Mutating an antibody Fv against a Bacillus DUF6877 family protein

The starting design is an antibody Fv that sits across helices and nearby loop residues of its target, a DUF6877 family protein from Bacillus. All structures and outcomes here reflect a prediction model's view of the interface, not laboratory measurements.

Starting design: VH: QVQLVQSGAEVKKPGASVKVSCKAFGYTFTDHLMHWVRQAPGQGLEWVGWISPYSGRTNYAQKFQGRVTMTRDTSISTAYMELSRLRSDDTAVYYCARPGDDTYGLAIWGQGTMVTVSS VL: DIQMTQSPSSVSASVGDRVTIACRASESVGFDVNWYQQRPGKAPQLLIYAFNFLHSGVPSRFSGSGSGTDFTLTINSLQPEDFATYYCQQGRKFPHTFGGGTKLEIK

Target: DKKSTQGSRKLQKQHLLIFEQNSYLKEKSENMDELNKIAHLLPFEVLTDIKSRLTDWIASGGSWDDPYIKQQFRYAKRVAERMEEMKNDKH

Predicted complex (target, then binder):
Amino acid sequence: DKKSTQGSRKLQKQHLLIFEQNSYLKEKSENMDELNKIAHLLPFEVLTDIKSRLTDWIASGGSWDDPYIKQQFRYAKRVAERMEEMKNDKH
Amino acid sequence: QVQLVQSGAEVKKPGASVKVSCKAFGYTFTDHLMHWVRQAPGQGLEWVGWISPYSGRTNYAQKFQGRVTMTRDTSISTAYMELSRLRSDDTAVYYCARPGDDTYGLAIWGQGTMVTVSS
Amino acid sequence: DIQMTQSPSSVSASVGDRVTIACRASESVGFDVNWYQQRPGKAPQLLIYAFNFLHSGVPSRFSGSGSGTDFTLTINSLQPEDFATYYCQQGRKFPHTFGGGTKLEIK
């Protein structure tokens, strides 16, 4: 009773487009590059949440240099790893 | 071992101020936001705010705006929370806490500091 | 601020029972709900983050579910050490508000 892989690919494409549109700040593109590499592995809700947290941080005057930013990427990486592990375990 | 160690219990009169310290061990102090959470006797958890030890930036719950000041001293890996113009309903255990390395959940907590405000 | 409404405020149960605790957010928090266990006289301990990921060392009898505004914590086969108060917390927006707590008592 699992979702179609067709629907999952569409959501992943939307995830990538959202991040590409929000990564226009050149100095910070290296941080976004790491996230973009794994964005397709993340549930849409997680990706949206990370985007919202990053947007709120910057909008409130926070710096891209703050380790808070790196923590968002560590969280994303952990979720992506667990999603991959769950796929391999469900054989 | 990752650990947060807080200063000892305080007894204060209404109108006074209290400053609670939270010393970090076993990790790079500037890598994580430090949150402050309080708990009045017999009641639930209440978020007070956070400080970025990296930048010194803060974010406070609206209820505490104007009465709370969070600071840090990176040379001794210590965060501080000062609450002024104390009232009896500020009586609570005050905790510092930080997120886990790869989660937003508060994985590491100090032991708590009891602050009692009584006349 | 996002309100987190937790129910029930207390529950009595026996060892071996299945217990479910609910938490509702006043607006969507996506998957950003954490659950904590607090034993009397102790600091809270993280149980679950991102609604259903178990924190290191947490027994598998604990599980979380939900999304958006409605979340649950389930304890399968309740053990004596599970007697504690449980809190949900949303992590989507500051302030990261907590629910009011659910005290789990042994019958």

Numbering runs sequentially along each chain and follows no antibody scheme. Antibody residues are labelled heavy-chain or light-chain, and all others belong to the target.

Heavy-chain CDR-H1 and CDR-H2 cover target Trp57, Tyr68 and much of the stretch between them. CDR-H3 lies along the target helix bearing Gln71, Arg74 and Arg78, and also reaches Arg53. The light chain meets target Pro43, Val46, Asp49, Arg53, Val79 and Arg82. Each mutant is made from, and compared with, the best design so far, called the reference.

1. What does heavy-chain H32I+L33F+S55T+D102S do to the starting design? Result: It is expected to reduce affinity greatly, so the starting design remains the reference. Heavy-chain Phe33 adds contact with target Asp66, and heavy-chain Thr55 hydrogen-bonds to that residue. Heavy-chain Ile32 loses a faint contact with Gln71, and heavy-chain Ser102 leaves Arg78, which light-chain Tyr49 now meets. Removing a negative charge beside target arginines may contribute, but the mutations cannot be judged separately.

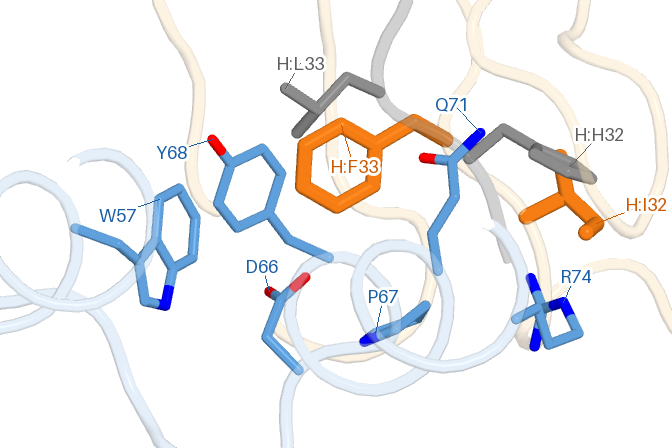
Heavy-chain L33F and H32I near target Trp57, Asp66, Tyr68 and Arg74, with old side chains gray, new ones orange and target residues blue. Each close-up shows one of several predicted models, with close polar atoms joined by dashes; the description keeps to bonds found in a majority of the models.

2. How does light-chain G91T fare? Result: The mutation is predicted to be advantageous and is carried forward in the new reference. Like the glycine before it, light-chain Thr91 hydrogen-bonds through its backbone to target Arg53, so this contact does not explain the gain. Threonine restricts backbone motion more than glycine does and may steady CDR-L3.

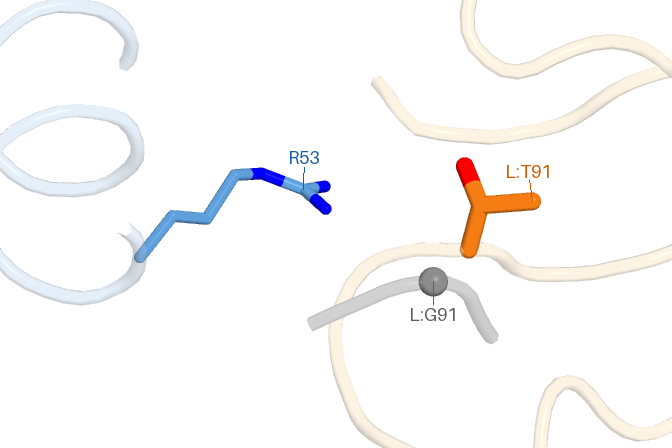
Light-chain G91T beside target Arg53.

3. What follows from heavy-chain S52R+G100L+T103L with light-chain F53Q? Result: The combination is predicted to be severely damaging and is dropped. In the reference, heavy-chain Ser52 hydrogen-bonds to target Asp66, heavy-chain Gly100 grazes Gln71, and the heavy-chain Thr103 backbone bonds to Gln71. Light-chain Phe53 rests against Arg78, Val79 and Arg82. The mutant cannot be placed reliably on the target, so there are no new contacts to explain the loss.

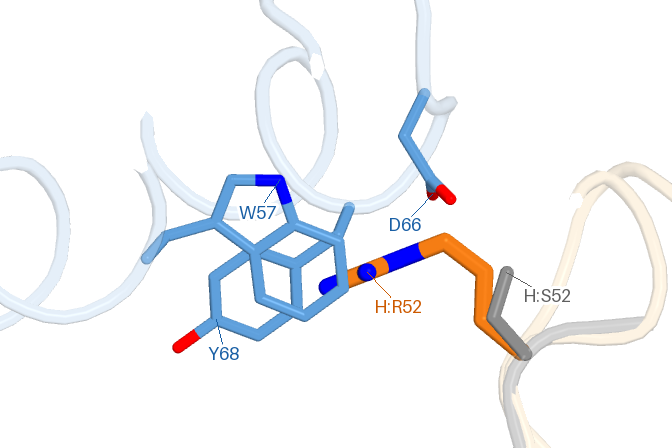
Heavy-chain S52R, overlaid on the reference pose, near target Trp57, Asp66 and Tyr68.

4. How does heavy-chain R57W with light-chain F53Y compare with the reference? Result: The pair is expected to reduce affinity and is not kept. Heavy-chain Arg57 in CDR-H2 hydrogen-bonds to the backbone and side chain of target Ser60 and lies over Gly61 and Gly62. Tryptophan engages only Gly61, touching it and bonding to its backbone. Light-chain Tyr53 keeps Arg78 and Arg82 but loses the nonpolar Val79. Either loss could matter.

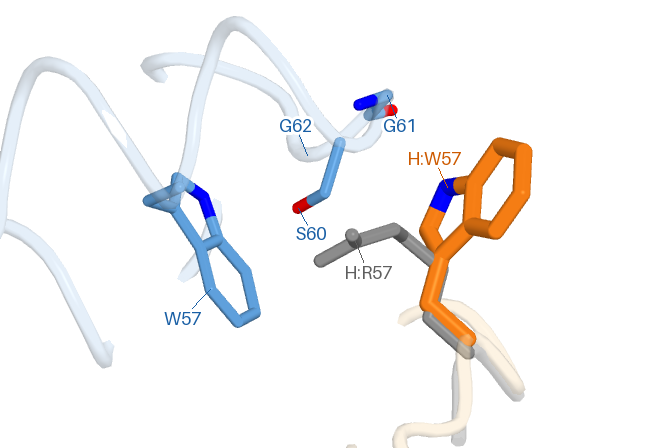
Heavy-chain R57W beside target Trp57, Ser60, Gly61 and Gly62.

5. What is the effect of heavy-chain D102L? Result: This mutation alone is expected to reduce affinity sharply, and the reference stands. Leucine lies against target Arg74 and Arg78, as the CDR-H3 aspartate does, but cannot offset their positive charge, which is the likeliest cause. Elsewhere, light-chain Phe31 loses Pro43, while heavy-chain Ser55 gains a hydrogen bond to Asp66 and heavy-chain Tyr104 reaches Gln71.

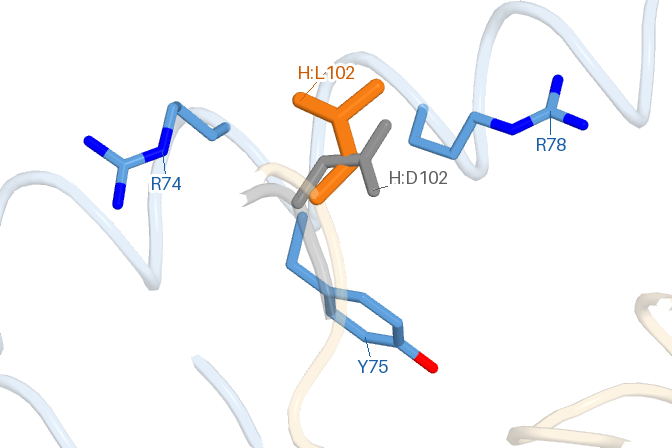
Heavy-chain D102L with target Arg74, Tyr75 and Arg78.

6. What happens with heavy-chain L33F+R57Y? Result: The pair is predicted to be highly damaging and is set aside. Heavy-chain Phe33 keeps target Trp57 and Tyr68 and adds Asp66. Heavy-chain Tyr57 meets target Trp57 and still bonds to the Ser60 side chain, but gives up the Ser60 backbone, Gly61 and Gly62. Heavy-chain Trp50 switches from target Trp57 to Tyr68, suggesting that the added rings disturb the fit of this aromatic patch.

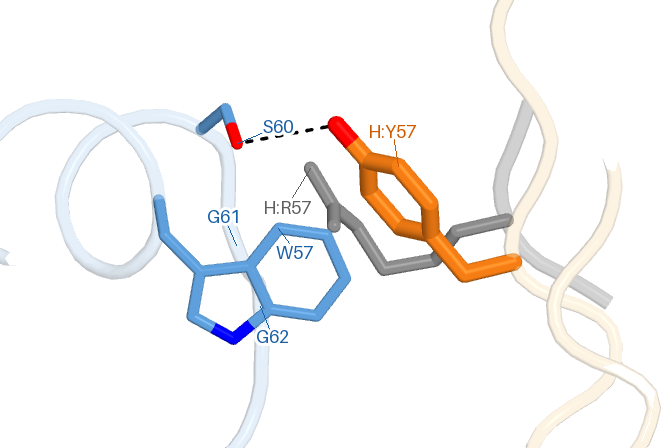
Heavy-chain R57Y near target Trp57, Ser60, Gly61 and Gly62.

7. How does heavy-chain L33T with light-chain F53W turn out? Result: A large reduction in affinity is expected, leaving the reference unchanged. Heavy-chain Leu33 touches target Trp57 and Tyr68, whereas the smaller, more polar threonine touches Pro67 and Tyr68. Light-chain Trp53 holds Val79 and Arg82 but loses Arg78. Poorer packing at either site may be responsible, despite new contacts from CDR-H2.

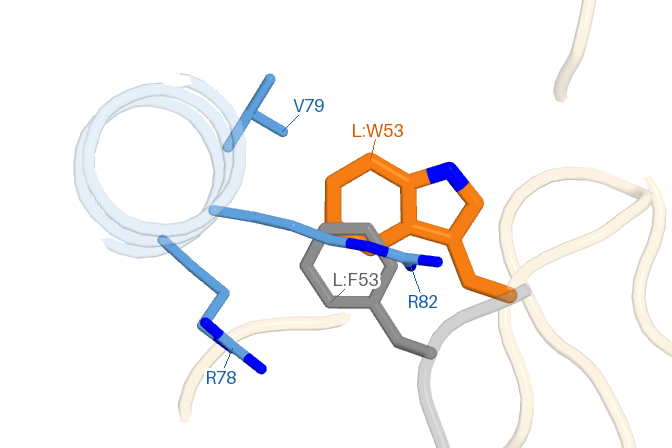
Light-chain F53W beside target Arg78, Val79 and Arg82.

8. What about heavy-chain Y104S with light-chain F53W? Result: These mutations are predicted to be very damaging, and neither is retained. Heavy-chain Tyr104 lies against target Arg53, Gln72 and Tyr75 and hydrogen-bonds to Arg53 and Gln72, while serine merely brushes Gln71. Light-chain Trp53 here keeps all of the phenylalanine's partners. That points to the missing tyrosine as the main cause, although no mutant tests it alone.

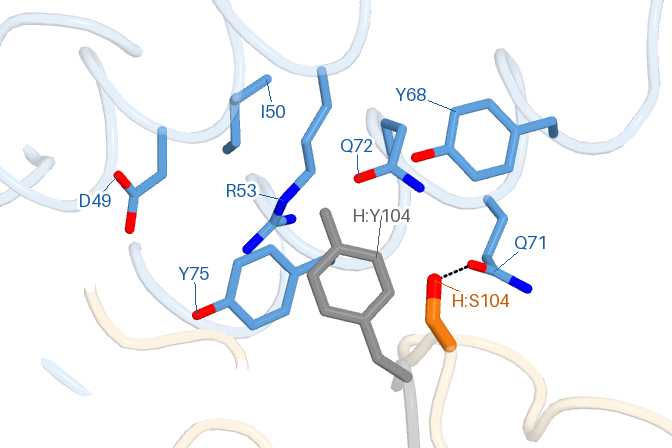
Heavy-chain Y104S among target Arg53, Gln71, Gln72 and Tyr75.

9. What do light-chain F31E+F53R do together? Result: They are expected to reduce affinity greatly and are discarded. In the reference, light-chain Phe31 covers target Pro43 and Val46, and light-chain Phe53 covers Arg78, Val79 and Arg82. The mutant's placement is too uncertain to read contacts from. Plausibly, glutamate suits a nonpolar patch poorly, and arginine is repelled by the target's own arginines.

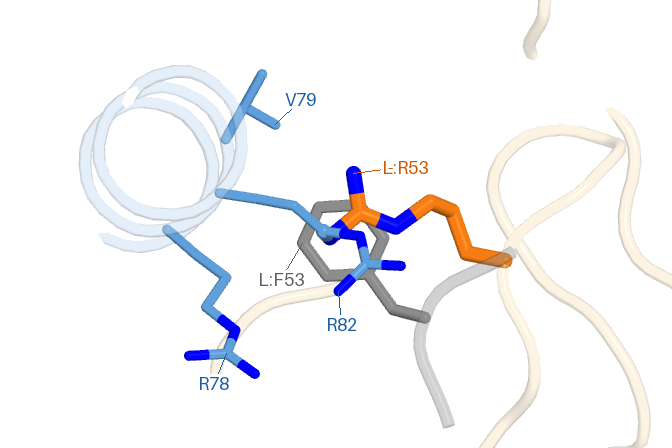
Light-chain F53R with target Arg78, Val79 and Arg82.

10. Where does heavy-chain Y54H+R57F stand against the reference? Result: It is predicted to be strongly damaging and goes no further. Heavy-chain His54 preserves the tyrosine's contacts with target Asp65, Asp66 and Pro67 and adds a hydrogen bond to Asp65. Heavy-chain Phe57 lies over Ser60, Gly61 and Gly62, but its ring cannot replace arginine's hydrogen bonds to Ser60. Their loss is the more likely explanation.

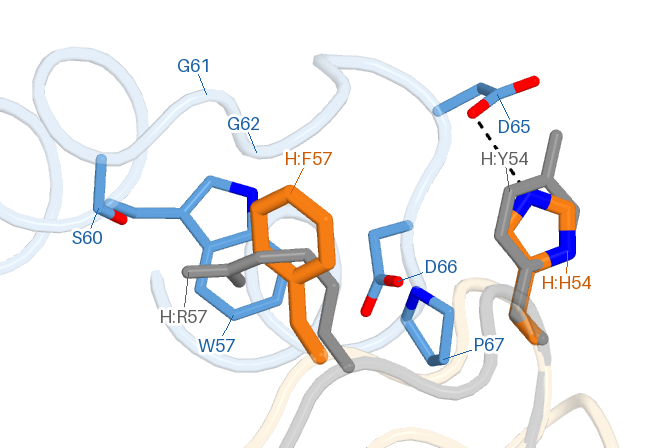
Heavy-chain Y54H and R57F near target Ser60, Gly61, Gly62, Asp65, Asp66 and Pro67.

11. What comes of heavy-chain W50V with light-chain D32N? Result: Reduced affinity is expected, so the reference holds. Heavy-chain Trp50 leans on target Trp57, whereas valine makes no lasting contact. Light-chain Asp32 forms a salt bridge with Arg53 but sits near the like-charged Asp49; neutral asparagine hydrogen-bonds to both. That exchange looks chemically reasonable, so suspicion falls on the lost aromatic contact.

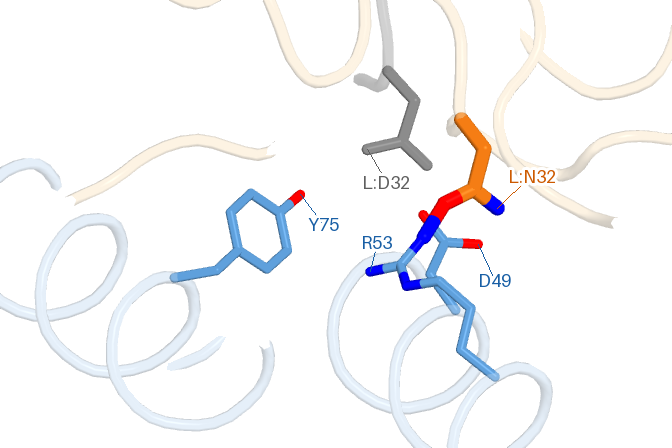
Light-chain D32N beside target Asp49, Arg53 and Tyr75.

12. How does heavy-chain S52E+T103H fare? Result: The pair is expected to enhance affinity, and this mutant becomes the reference. Heavy-chain Glu52 trades serine's hydrogen bond with target Asp66 for contact with target Trp57 and a bond to the Tyr68 backbone. Heavy-chain His103 keeps the backbone bond to Gln71. Nearby, heavy-chain Arg57 gains target Trp57 and heavy-chain Tyr54 loses Asp65. Glutamate's longer reach may outweigh its closeness to the negative Asp66, but neither mutation can be credited alone.

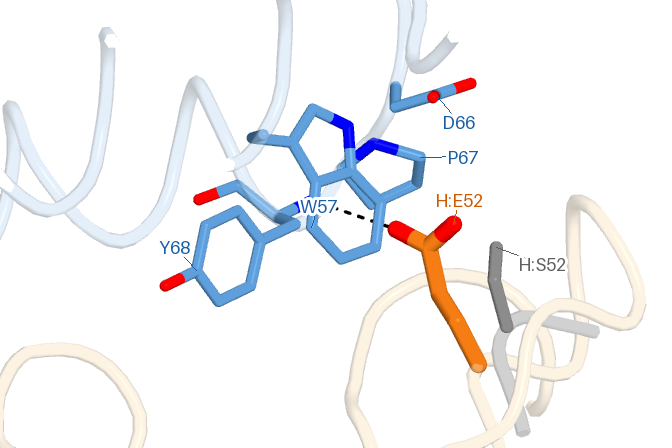
Heavy-chain S52E with target Trp57, Asp66, Pro67 and Tyr68.

13. What does heavy-chain D102F do? Result: The mutation is predicted to be damaging, and aspartate stays. Phenylalanine still meets target Arg74 and Arg78, but heavy-chain Glu52 loses its bond to the Tyr68 backbone and light-chain Phe53 loses Arg78. As with leucine, touching these arginines seems to be no substitute for complementing their charge.

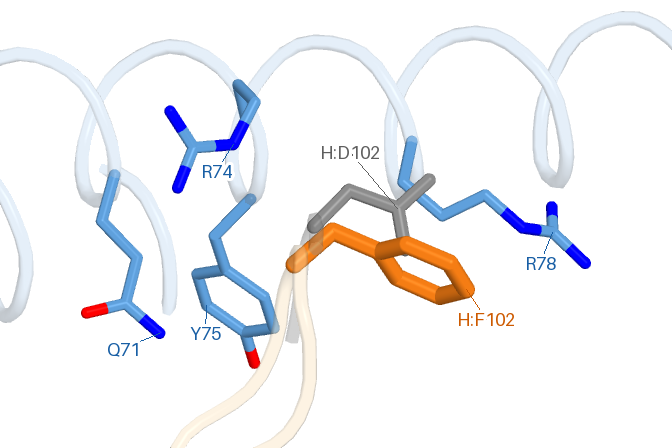
Heavy-chain D102F near target Gln71, Arg74, Tyr75 and Arg78.

14. What is the outcome of heavy-chain R57Y with light-chain F53S? Result: Affinity is expected to be greatly reduced, and the reference is kept. Heavy-chain Tyr57 retains target Trp57 but loses Gly62 and the hydrogen bonds to Ser60. Light-chain Ser53 bonds to Arg82 in place of broad contact with Arg78, Val79 and Arg82. Heavy-chain Tyr104 also loses its bond to target Arg53, so the harm may be spread across the interface.

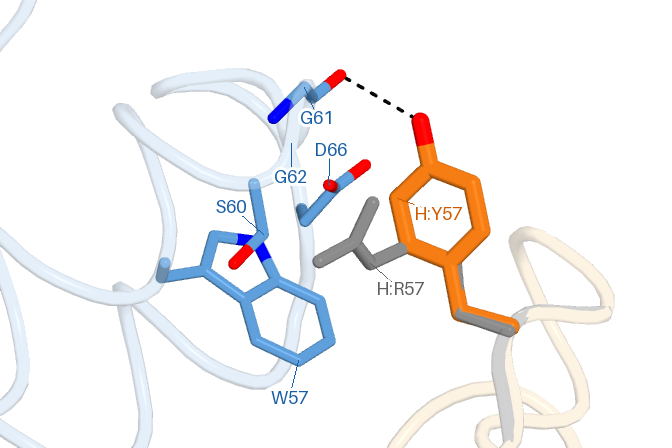
Heavy-chain R57Y with target Trp57, Ser60, Gly62 and Asp66.

15. How does heavy-chain D31E compare? Result: It is predicted to be tolerated, with essentially no change, and is not carried forward. Both acids only skim target Pro67 and Arg74, although light-chain Phe31 picks up Glu45 elsewhere. A longer side chain of the same charge probably matters little at the edge of the interface.

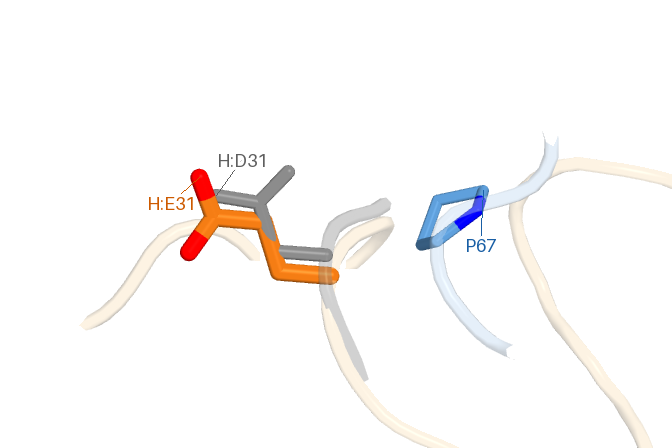
Heavy-chain D31E beside target Pro67.

16. What happens when heavy-chain H32L joins light-chain V29L+F31Y+D32N? Result: The set is predicted to be advantageous and enters the reference. Heavy-chain Leu32 settles against target Gln71, which histidine only grazes. Light-chain position 29 still makes no stable contact, and light-chain Tyr31 keeps Pro43 and Val46. Light-chain Asn32 replaces the salt bridge with hydrogen bonds to Asp49 and Arg53. Meanwhile, heavy-chain Glu52 loses its Tyr68 bond and light-chain Arg92 no longer rests against Asp49. Relief of repulsion near Asp49 may help, but light-chain D32N also appears in mutant 11, where reduced affinity is expected, and is never tested alone.

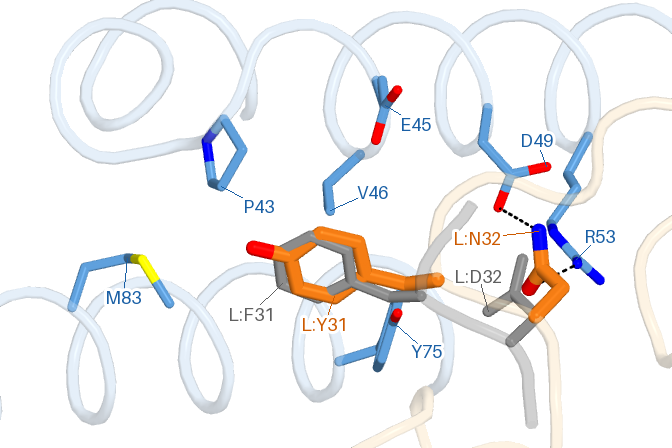
Light-chain F31Y and D32N near target Pro43, Val46, Asp49 and Arg53.

Mutant 16 is the best design overall. It carries heavy-chain H32L+S52E+T103H and light-chain V29L+F31Y+D32N+G91T. Together these are expected to enhance affinity greatly over the start, and the interface is modelled with confidence.

Final design: VH: QVQLVQSGAEVKKPGASVKVSCKAFGYTFTDLLMHWVRQAPGQGLEWVGWIEPYSGRTNYAQKFQGRVTMTRDTSISTAYMELSRLRSDDTAVYYCARPGDDHYGLAIWGQGTMVTVSS VL: DIQMTQSPSSVSASVGDRVTIACRASESLGYNVNWYQQRPGKAPQLLIYAFNFLHSGVPSRFSGSGSGTDFTLTINSLQPEDFATYYCQQTRKFPHTFGGGTKLEIK

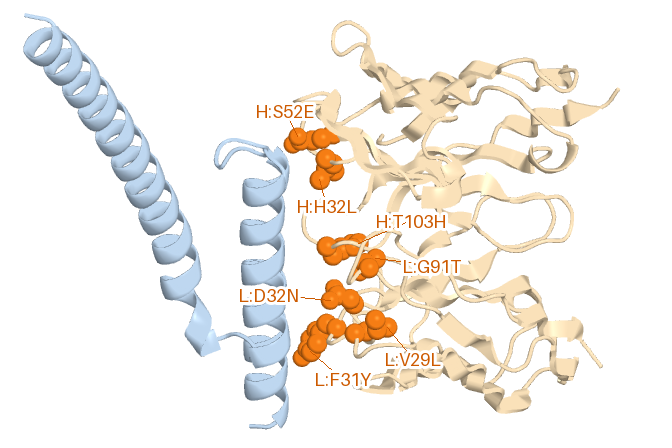
The whole final complex, with the target pale blue, the antibody pale orange and side chains that differ from the start as orange spheres.

What does this target want from a binder? Along its arginine-rich helix, the predictions favor a negative side chain at heavy-chain position 102, beside target Arg74 and Arg78. This is the clearest lesson, because single mutations test it. The surrounding CDR-H3 backbone bonds to Gln71 and Arg74, while heavy-chain Tyr104 offers a hydrogen-bonding aromatic side chain among Arg53, Gln72 and Tyr75. Light-chain Phe53 supplies a nonpolar ring for Val79 and the neighboring arginines.

Around target Trp57 and Tyr68, the favored design keeps hydrophobic heavy-chain Leu33 and Trp50, with heavy-chain Arg57 donating hydrogen bonds to Ser60. Near target Arg53, the predictions prefer threonine to glycine at light-chain position 91, and they favor keeping an aromatic ring at light-chain position 31, over Pro43 and Val46. Neutral, polar light-chain Asn32 and heavy-chain Leu32, Glu52 and His103 are supported only as parts of combinations.

The predictions argue against hydrophobic replacements for heavy-chain Asp102. With less certainty, since these mutations come in groups, they also argue against aromatic rings at heavy-chain position 57, shrinking heavy-chain Trp50 or Tyr104, placing an acid at light-chain position 31, and replacing heavy-chain Leu33 or light-chain Phe53.